Q: Let's take the two sequences first. The target is a plug gp18 domain-containing protein of the cyanophage Pam3 baseplate type, from Bacillota, possibly one domain of a longer protein: MFIIPLTTSPNQKFTSTIPVDGKKIKFNFFLRFNTEAKYWVLDIFDSKNDSLIVSVNLVCGSNLLEQYSYLNIGSAYILKVDATLAGDKPNEYNLGTDFLLLWGDTL
The binder is a nanobody of 112 residues, and this is the starting design: EVQLVESGGGLVQAGGSLRLSCVASGIDIADNRNAWYRQPPGNERDWVATIILDFTREADSVKGRFTVSRDNAKNTLYLQMNSLEPEDTATYYCWDDVEDIWGQGTLVTVSS

This is the structural model for those sequences.
Amino acid sequence: MFIIPLTTSPNQKFTSTIPVDGKKIKFNFFLRFNTEAKYWVLDIFDSKNDSLIVSVNLVCGSNLLEQYSYLNIGSAYILKVDATLAGDKPNEYNLGTDFLLLWGDTL
Amino acid sequence: EVQLVESGGGLVQAGGSLRLSCVASGIDIADNRNAWYRQPPGNERDWVATIILDFTREADSVKGRFTVSRDNAKNTLYLQMNSLEPEDTATYYCWDDVEDIWGQGTLVTVSS
């Protein structure tokens, strides 16, 4: 399992090489904050910048990649640093601090 | 049986230090989200610190004074508490995310 460091910059592009299923996979990420609906959205691209998954809402609970297991790109979760904190969605100020993005092996 | 058992609490003077331990049995807590919470007398349970993998975060009220750590080989979560203040007086609980279980708590009393 691997923690992906995030910031609150509202339109971020970044690359991360993540250990998945015993190998390292290079992803290109686009992370944006929807100011109208007040949530973060993640787009996931492969190393060639072809889209893998678009418009993943960053919310706590189940595996964000649950319906994409066929891609063999792992699993992902939003976890609260304080599990008793109210709310299951990071806002524009607390992503990467109160809410962490974790990436694990394919389920 | 799955359980978490805290120890190391007691009476300590302000400015002193304590190290709390939380021994897990029946589960492996390695790399899990584990946390310390505290409940001051007559108050709600407050978050103190969290460890996930090697990432740690302490609450702002204890940052620089308290440190969370884990020894995966001993299946034990720790809280090192330094520069203790009377406001740190509380029952301290450890928690494991995977099993969603709490320990029974260990009382820390900080006298002035």
């Amino acid at each position: 399992m691997f923690i992906i460091p995030l910031t609150t910059s509202p339109n971020q592009k970044f690359t991360s090489t993540i250990p998945v299923d015993g190998k390292k996979i290079k992803f290109n990420f686009f992370l944006r904050f929807n100011t109208e609906a007040k949530y973060w959205v993640l787009d996931i691209f492969d190393s060639k910048n072809d889209s893998l998954i678009v418009s993943v809402n960053l919310v706590c609970g189940s595996n964000l990649l649950e319906q994409y297991s066929y891609l063999n790109i792992g699993s992902a979760y939003i976890l609260k640093v304080d599990a008793t904190l109210a709310g299951d969605k990071p806002n524009e100020y607390n992503l990467g601090t109160d809410f962490l993005l974790l990436w694990g092996d394919t389920l | 049986e799955v359980q978490l058992v805290e120890s190391g609490g007691g009476l300590v003077q302000a400015g002193g230090s304590l190290r709390l331990s939380c021994v897990a049995s029946g589960i492996d807590i390695a790399d899990n989200r584990n946390a310390w919470y505290r409940q001051p007398p007559g108050n709600e349970r407050d978050w103190v610190a969290t460890i996930i993998l090697d990432f740690t975060r302490e609450a702002d009220s204890v940052k620089g004074r308290f440190t969370v750590s884990r020894d995966n080989a001993k299946n034990t979560l720790y809280l090192q508490m330094n520069s203790l203040e009377p406001e740190d007086t509380a029952t301290y609980y450890c928690w494991d995310d995977v099993e969603d279980i709490w320990g029974q708590g260990t009382l820390v009393t900080v006298s002035s």
Where do they meet?

A: On the target, the site combines strand residues such as L79, K80 and L100 with loop residues M1, F2 and I3 and the stretch from V81 to T84. On the binder, CDR2 covers much of the greasy part: I52, L53 and F55 all touch I3, and L53 also reaches M1 and F2. R33 in CDR1, W95 in CDR3 and the framework residues Y37 and W47 hold the K80 to T84 side. Binder numbers simply count along the chain, so they don't follow an antibody scheme. Everything said here about structure or binding is computed: a structure prediction model's interface score settles each comparison, and no assay has been done.

Q: Start with I52F plus F55Y, both in CDR2. The binder's I52 touches the target's I3, and its F55 touches I3 and L100. Does the variant enhance binding of the binder to the target?

A: Yes, it is predicted to enhance binding, so both edits enter the reference. The modelled pose shifts. F52 now lies against the target's Y77 and L79, while Y55 reaches M1, I3, L79, L100 and L102. D54 gains a side-chain hydrogen bond to the backbone of M1, although R57 loses its bond to the backbone of T97. The larger aromatic at 52 probably helps cover this greasy surface, but the two edits can't be separated.

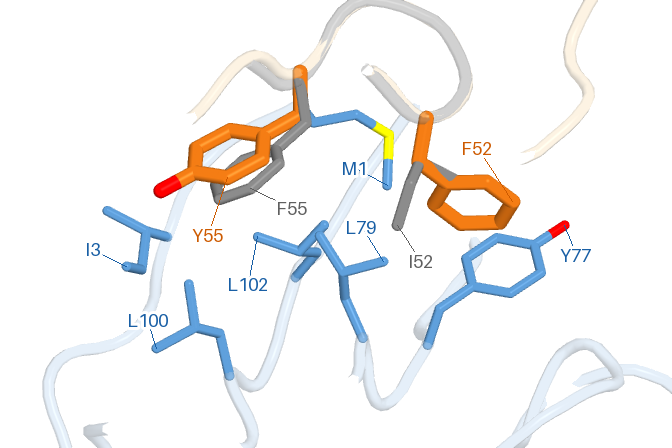
I52F and F55Y, old side chains gray and new ones orange, beside the target's M1, I3, Y77, L79, L100 and L102 in blue, with the old binder laid onto the new pose. Dashes in these pictures mark polar contacts in a single prediction; a bond that most other predictions lack is treated as absent in the text.

Q: Next, R33A with L53V. In the reference, the binder's R33 rests on the target's L79 and its side chain hydrogen-bonds to the backbone of K80. L53 in CDR2 touches M1 and Y77. Is this variant predicted to bind the target more strongly?

A: No, it appears to bind more weakly, and the reference stays as it was. A33 has only a marginal contact with the target's L79 and can't make the side-chain hydrogen bond. V53 keeps M1 but loses Y77, and the neighbouring D54 no longer packs against M1. Both edits shorten a side chain, so lost contact area is a likely cause, with the share of each unknown.

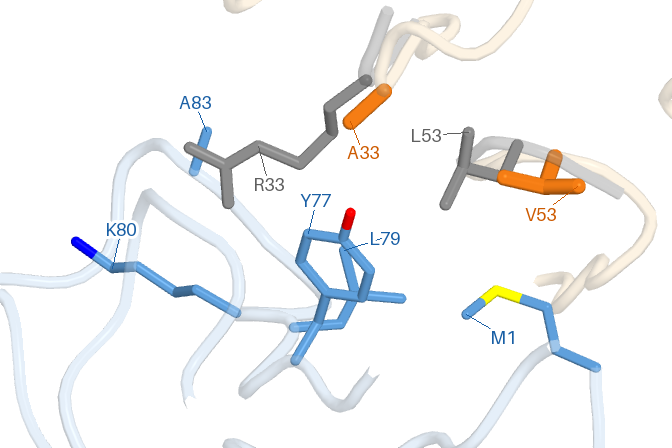
R33A and L53V near the target's M1, Y77, L79, K80 and A83.

Q: Now L53I alone, at that same CDR2 position facing the target's M1 and Y77. If the binder carried it, would its binding to the target get stronger?

A: Yes, it would be expected to get stronger, and I53 joins the reference. The contacts don't explain why: I53 still touches the target's M1, but its contact with Y77 drops out of the model. Isoleucine is as greasy as leucine and differs in shape, so a better fit is possible, though that is only a guess.

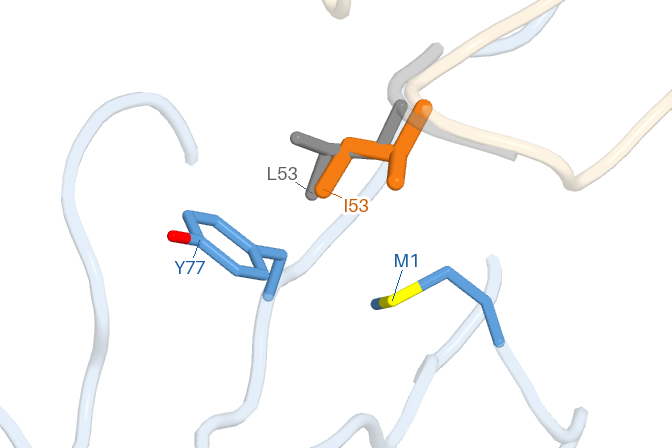
L53I near the target's M1 and Y77.

Q: Take D54S with W95F. The binder's D54, in CDR2, packs against the target's M1 and hydrogen-bonds to its backbone. W95, in CDR3, covers A83. Relative to the reference, would the pair be expected to raise or lower binding to the target?

A: Lower it, most likely, and by a large margin. Neither edit is kept. The model no longer places the binder reliably, so there are no new contacts to read. Serine is smaller than aspartate and uncharged, and phenylalanine is smaller than tryptophan. Either loss could matter, and the pair doesn't show which one does.

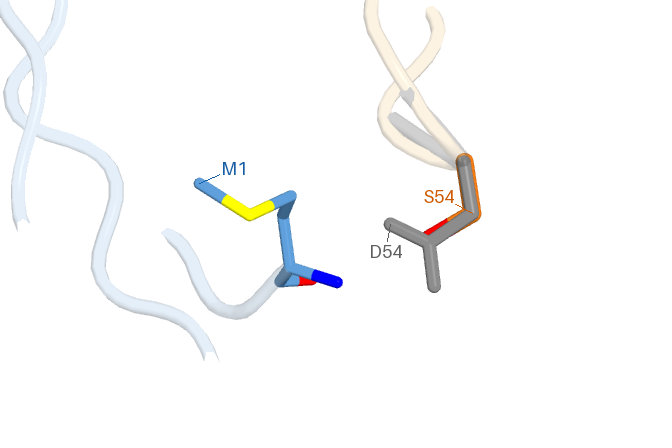
D54S near the target's M1, with the variant laid onto the earlier design's pose.

Q: Then R33S with Y55F. The binder's R33 still has L79 and the backbone of K80, and Y55 sits among the target's I3, L79, L100 and L102. Does the variant enhance binding?

A: No, predicted binding is essentially unaltered, so the reference keeps R33 and Y55. S33 hardly reaches the target's L79, while F55 holds all four contacts that Y55 had. F52 also picks up L102. A small loss at 33 may be offset by a gain in CDR2, but the pair can't confirm that.

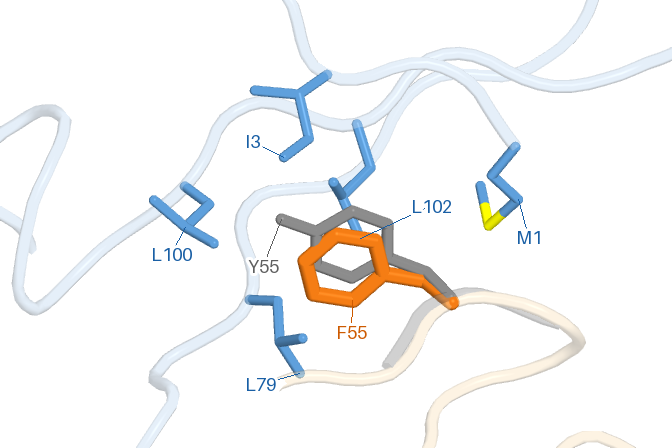
Y55F near the target's M1, I3, L79, L100 and L102.

Q: What about Y55F with R57T? Y55 has the same four target contacts as before, and the binder's R57, at the far end of CDR2, lies against V81 and L100. Is this variant predicted to bind the target more strongly?

A: Yes, it appears to bind more strongly in the prediction, and both edits are carried forward. F55 again keeps I3, L79, L100 and L102, while T57 keeps V81 and gives up L100. Phenylalanine has no hydroxyl to bury among greasy residues, and threonine removes a positive charge from beside V81. Either change could be the source of the gain.

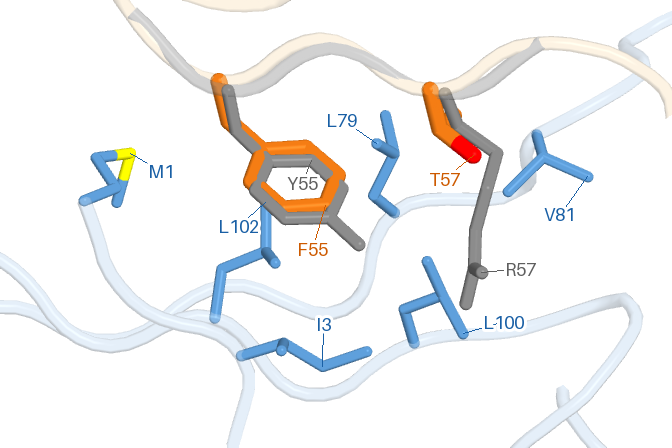
Y55F and R57T near the target's M1, I3, L79, V81, L100 and L102.

Q: With F55 now in the reference, consider R33F plus F55V. R33 touches the target's L79 and bonds to the backbone of K80, and F55 fills the space between I3, L79, L100 and L102. If the binder carried both, would its binding to the target get stronger?

A: No, it would be expected to weaken instead, and severely. The reference is unchanged. F33 packs against the target's L79 and A83 but loses the hydrogen bond. V55 touches M1, I3 and L102, missing L79 and L100. I53 also loses Y77, and D54 no longer packs on M1. Valine is probably too small to replace the aromatic ring, though R33F may contribute.

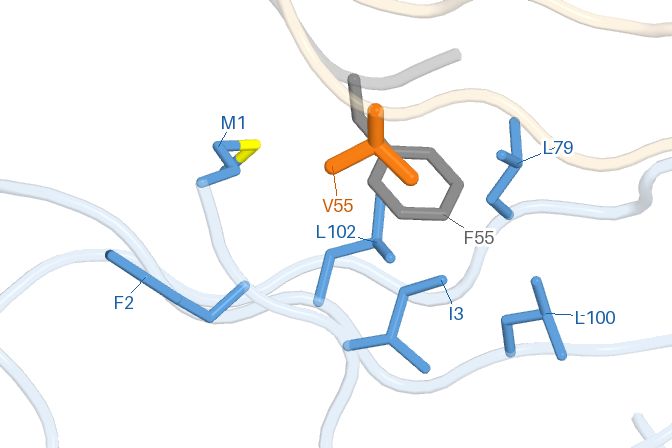
F55V near the target's M1, F2, I3, L79, L100 and L102.

Q: Now F52V with F55E. The binder's F52 covers the target's M1, Y77 and L79, and F55 has its usual four contacts. Relative to the reference, would the pair be expected to raise or lower binding?

A: Lower it, most likely, and by a wide margin, so the reference stands. The model finds no placement it trusts. Glutamate would put a negative charge among greasy target residues while valine shrinks the neighbouring side chain. Both are plausible faults, and they are not separated here.

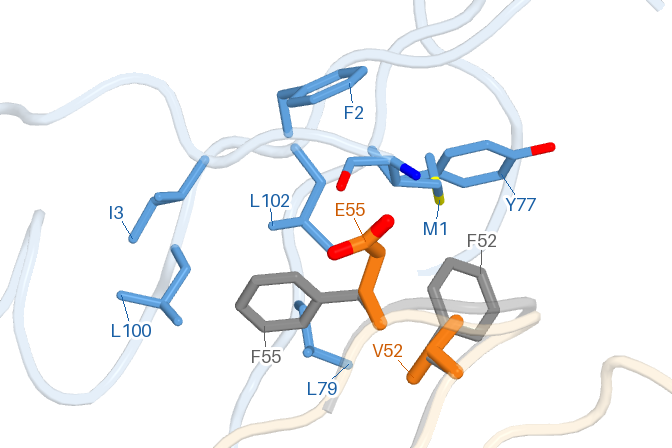
F52V and F55E near the target's M1, F2, I3, Y77, L79, L100 and L102, with the variant laid onto the earlier design's pose.

Q: Suppose both positions stay greasy: F52L with F55L, replacing the same two rings over the same target residues. Does that variant enhance binding?

A: No, it is predicted to reduce binding strongly, and neither leucine is kept. L52 makes only slight contact with the target's L79 and L102. L55 touches M1, I3 and L102 but not L79 or L100. I53 also loses Y77. Leucine is greasy but lacks a flat aromatic ring, which suggests that greasiness alone isn't enough for this pair of positions.

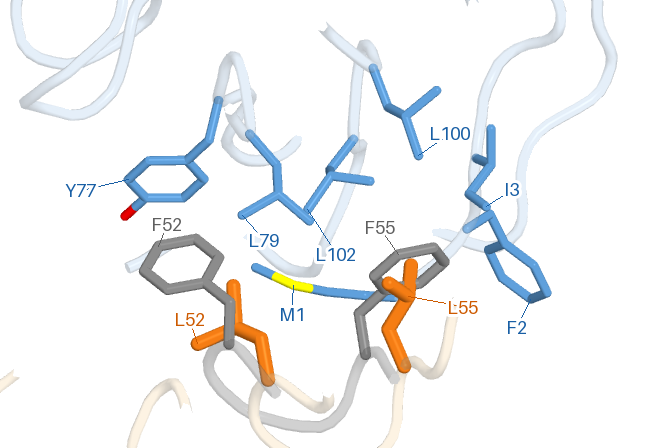
F52L and F55L near the target's M1, F2, I3, Y77, L79, L100 and L102.

Q: Keep F52, then, and try R33M with F55L. R33 offers its contact with the target's L79 and its bond to the backbone of K80, and F55 its four greasy contacts. Is this variant predicted to bind more strongly?

A: No, it appears to bind much more weakly, and the reference holds. M33 still packs on the target's L79 but can't make the side-chain hydrogen bond. L55 again touches M1, I3 and L102 without L79 or L100, and I53 loses Y77. Loss of the ring at 55 is a reasonable suspect, but the change at 33 came with it.

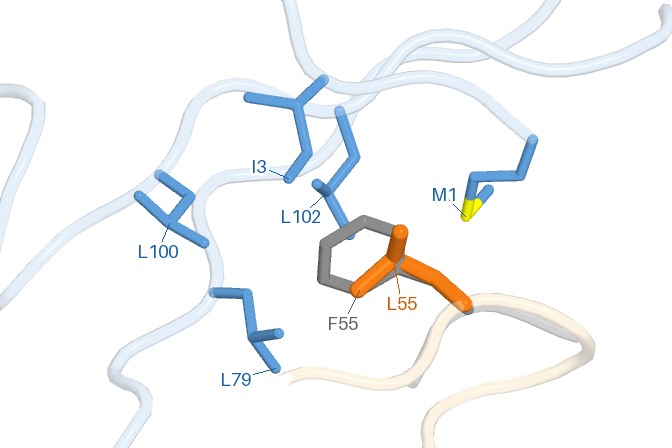
F55L near the target's M1, I3, L79, L100 and L102.

Q: That calls for position 33 by itself. Take R33V, which replaces the arginine on the target's L79 and K80. If the binder carried it, would binding get stronger?

A: No, binding would be expected to stay about the same, so R33 remains in the reference. V33 still packs on the target's L79, the hydrogen bond to K80 is gone, and I53 loses Y77. Valine's greasy contact with L79 may make up for the lost polar one. In the model, at least, that hydrogen bond isn't indispensable.

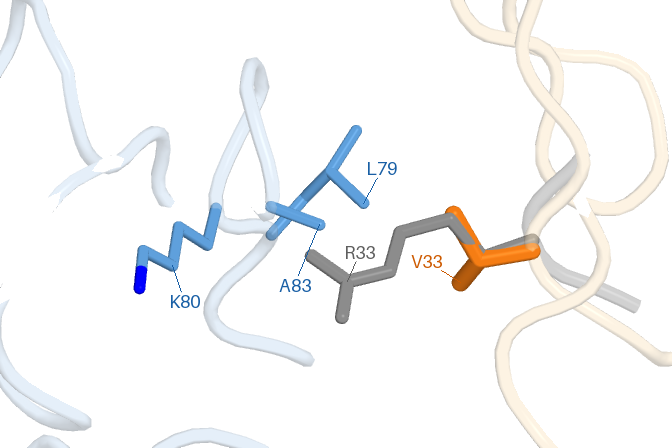
R33V near the target's L79, K80 and A83.

Q: Back to CDR2, with I53W and D54W together. The binder's I53 touches the target's M1 and Y77, while D54 packs on M1 and bonds to its backbone. Relative to the reference, would binding rise or fall?

A: Fall, most likely, and by a lot. Both edits are dropped. W53 ends up against the target's L107, away from M1 and Y77, and W54 has no lasting contact with the target. Two bulky rings probably don't fit where a medium-sized greasy residue and a small acid sat, though the pair doesn't say which does more harm.

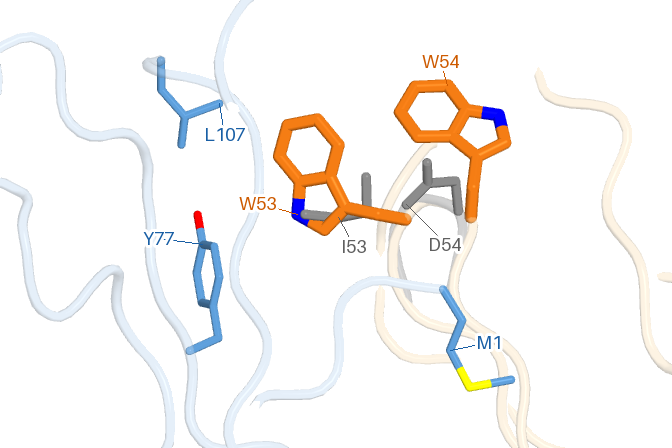
I53W and D54W near the target's M1, Y77 and L107.

Q: Next, F52V with F55Y. F52 lies on the target's M1, Y77 and L79, and F55 on I3, L79, L100 and L102. Does this variant enhance binding?

A: No, it is predicted to reduce binding sharply, and the reference keeps both phenylalanines. No dependable pose emerges. Tyrosine sat at 55 in an earlier reference alongside F52, so the smaller valine at 52 is the likelier problem. That is an inference, since F52V isn't tested alone.

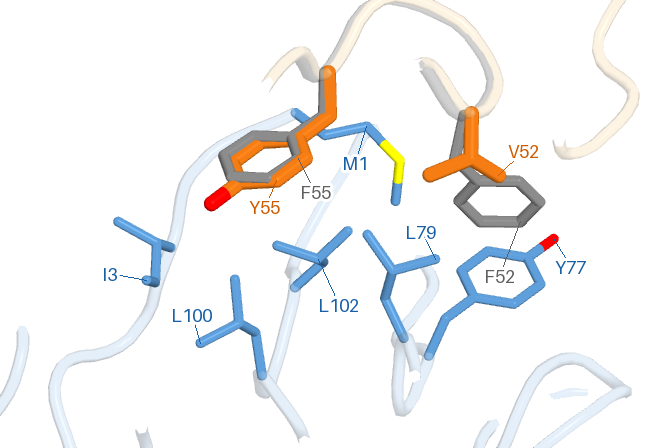
F52V and F55Y near the target's M1, I3, Y77, L79, L100 and L102, with the variant laid onto the earlier design's pose.

Q: Now R33D with F52S. That replaces the arginine at the target's L79 and K80, and the ring over M1, Y77 and L79. Is the variant predicted to bind more strongly?

A: No, it appears to bind far more weakly, and nothing is carried forward. The model can't settle on a placement. Serine is small and polar where a large greasy ring was, and aspartate reverses the charge at 33. Either could do the damage.

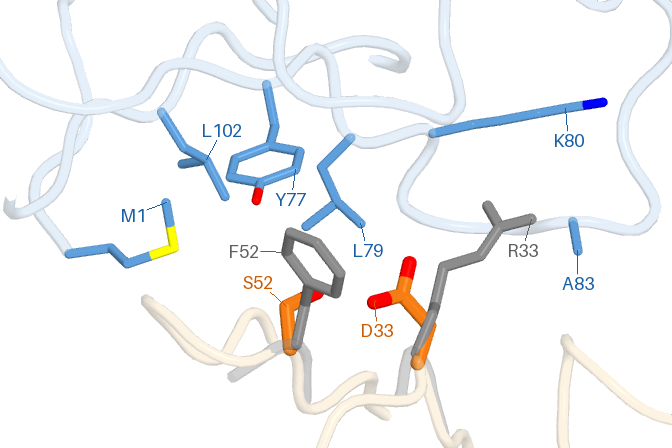
R33D and F52S near the target's M1, Y77, L79, K80, A83 and L102, with the variant laid onto the earlier design's pose.

Q: F55D, then, on its own, set among the target's I3, L79, L100 and L102. Would binding get stronger?

A: No, it would be expected to weaken drastically, and F55 stays. The predicted pose isn't reliable enough to give contacts. With a single edit, the loss belongs to position 55: a small, charged side chain is probably a poor match for four greasy neighbours.

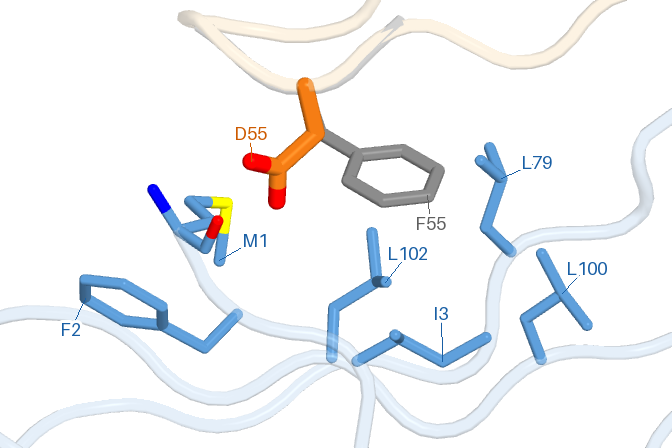
F55D near the target's M1, F2, I3, L79, L100 and L102, with the variant laid onto the earlier design's pose.

Q: And F55D with T50V added? The binder's T50, at the start of CDR2, packs on the target's L79 and its side chain hydrogen-bonds to the backbone of V81. Would the pair be expected to raise or lower binding?

A: Lower it, most likely, and heavily, leaving the reference alone. Again there is no trustworthy pose. F55D is enough to explain the loss by itself, so this says little about T50V, beyond the fact that it doesn't rescue the aspartate.

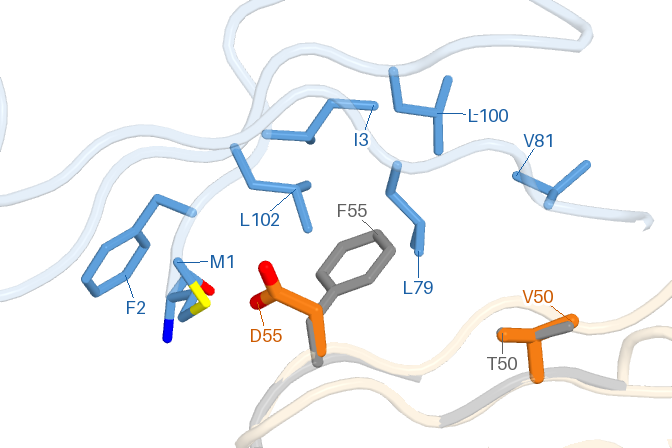
T50V and F55D near the target's M1, F2, I3, L79, V81, L100 and L102, with the variant laid onto the earlier design's pose.

Q: Try the opposite charge: F55R alone, facing the same four target residues. Does it enhance binding?

A: No, it is predicted to reduce binding severely, and F55 is retained. The model gives no firm pose here either. Arginine is long and positive where aspartate is short and negative, so charge of either sign seems unwelcome among these greasy residues.

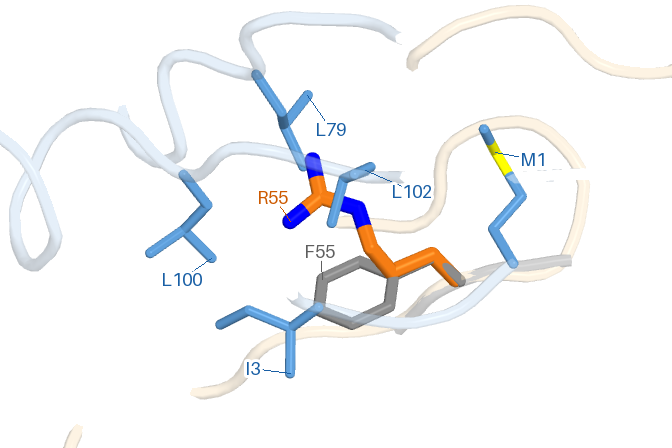
F55R near the target's M1, I3, L79, L100 and L102, with the variant laid onto the earlier design's pose.

Q: So which design is the overall best?

A: The reference set by Y55F with R57T. It differs from the start by I52F, L53I and R57T, since position 55 returns to phenylalanine, and it is predicted to bind far better than the start: EVQLVESGGGLVQAGGSLRLSCVASGIDIADNRNAWYRQPPGNERDWVATIFIDFTTEADSVKGRFTVSRDNAKNTLYLQMNSLEPEDTATYYCWDDVEDIWGQGTLVTVSS

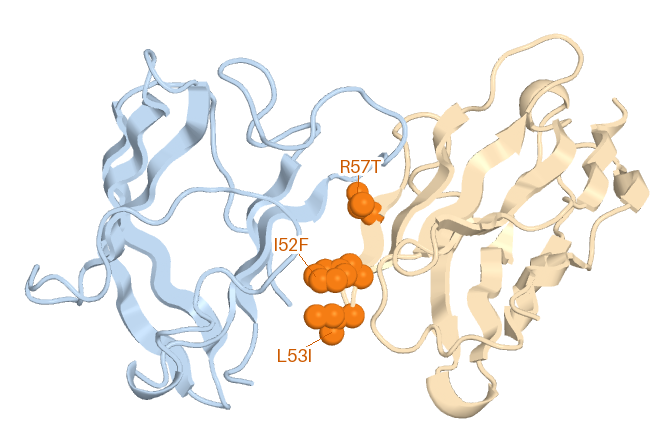
The whole final complex, target pale blue and binder pale orange, with the side chains that differ from the start as orange spheres.

Q: What does this target want from a binder?

A: The predictions favor a greasy, aromatic CDR2 centred on positions 52 and 55. At 55, phenylalanine suits the target's I3, L79, L100 and L102. Aspartate and arginine each fail alone, and valine, leucine and glutamate fail in pairs. Tyrosine is workable beside F52, though its ranking against phenylalanine isn't isolated. At 52, phenylalanine covers M1, Y77 and L79; valine, leucine and serine all accompany large losses, but always with a second edit.

At 53, a medium-sized greasy residue fits, with isoleucine favored over leucine by a single edit. Tryptophan there is suspect, though tested only beside D54W. Keeping D54, which bonds to the backbone of M1, looks prudent, as does keeping W95 on A83, but neither is tested alone. T57 arrives with a gain it shares with Y55F.

Position 33 is more forgiving: valine matches arginine, so the bond to K80 seems optional. What to avoid most clearly is a charge at 55, and, with less certainty, shrinking the ring at 52.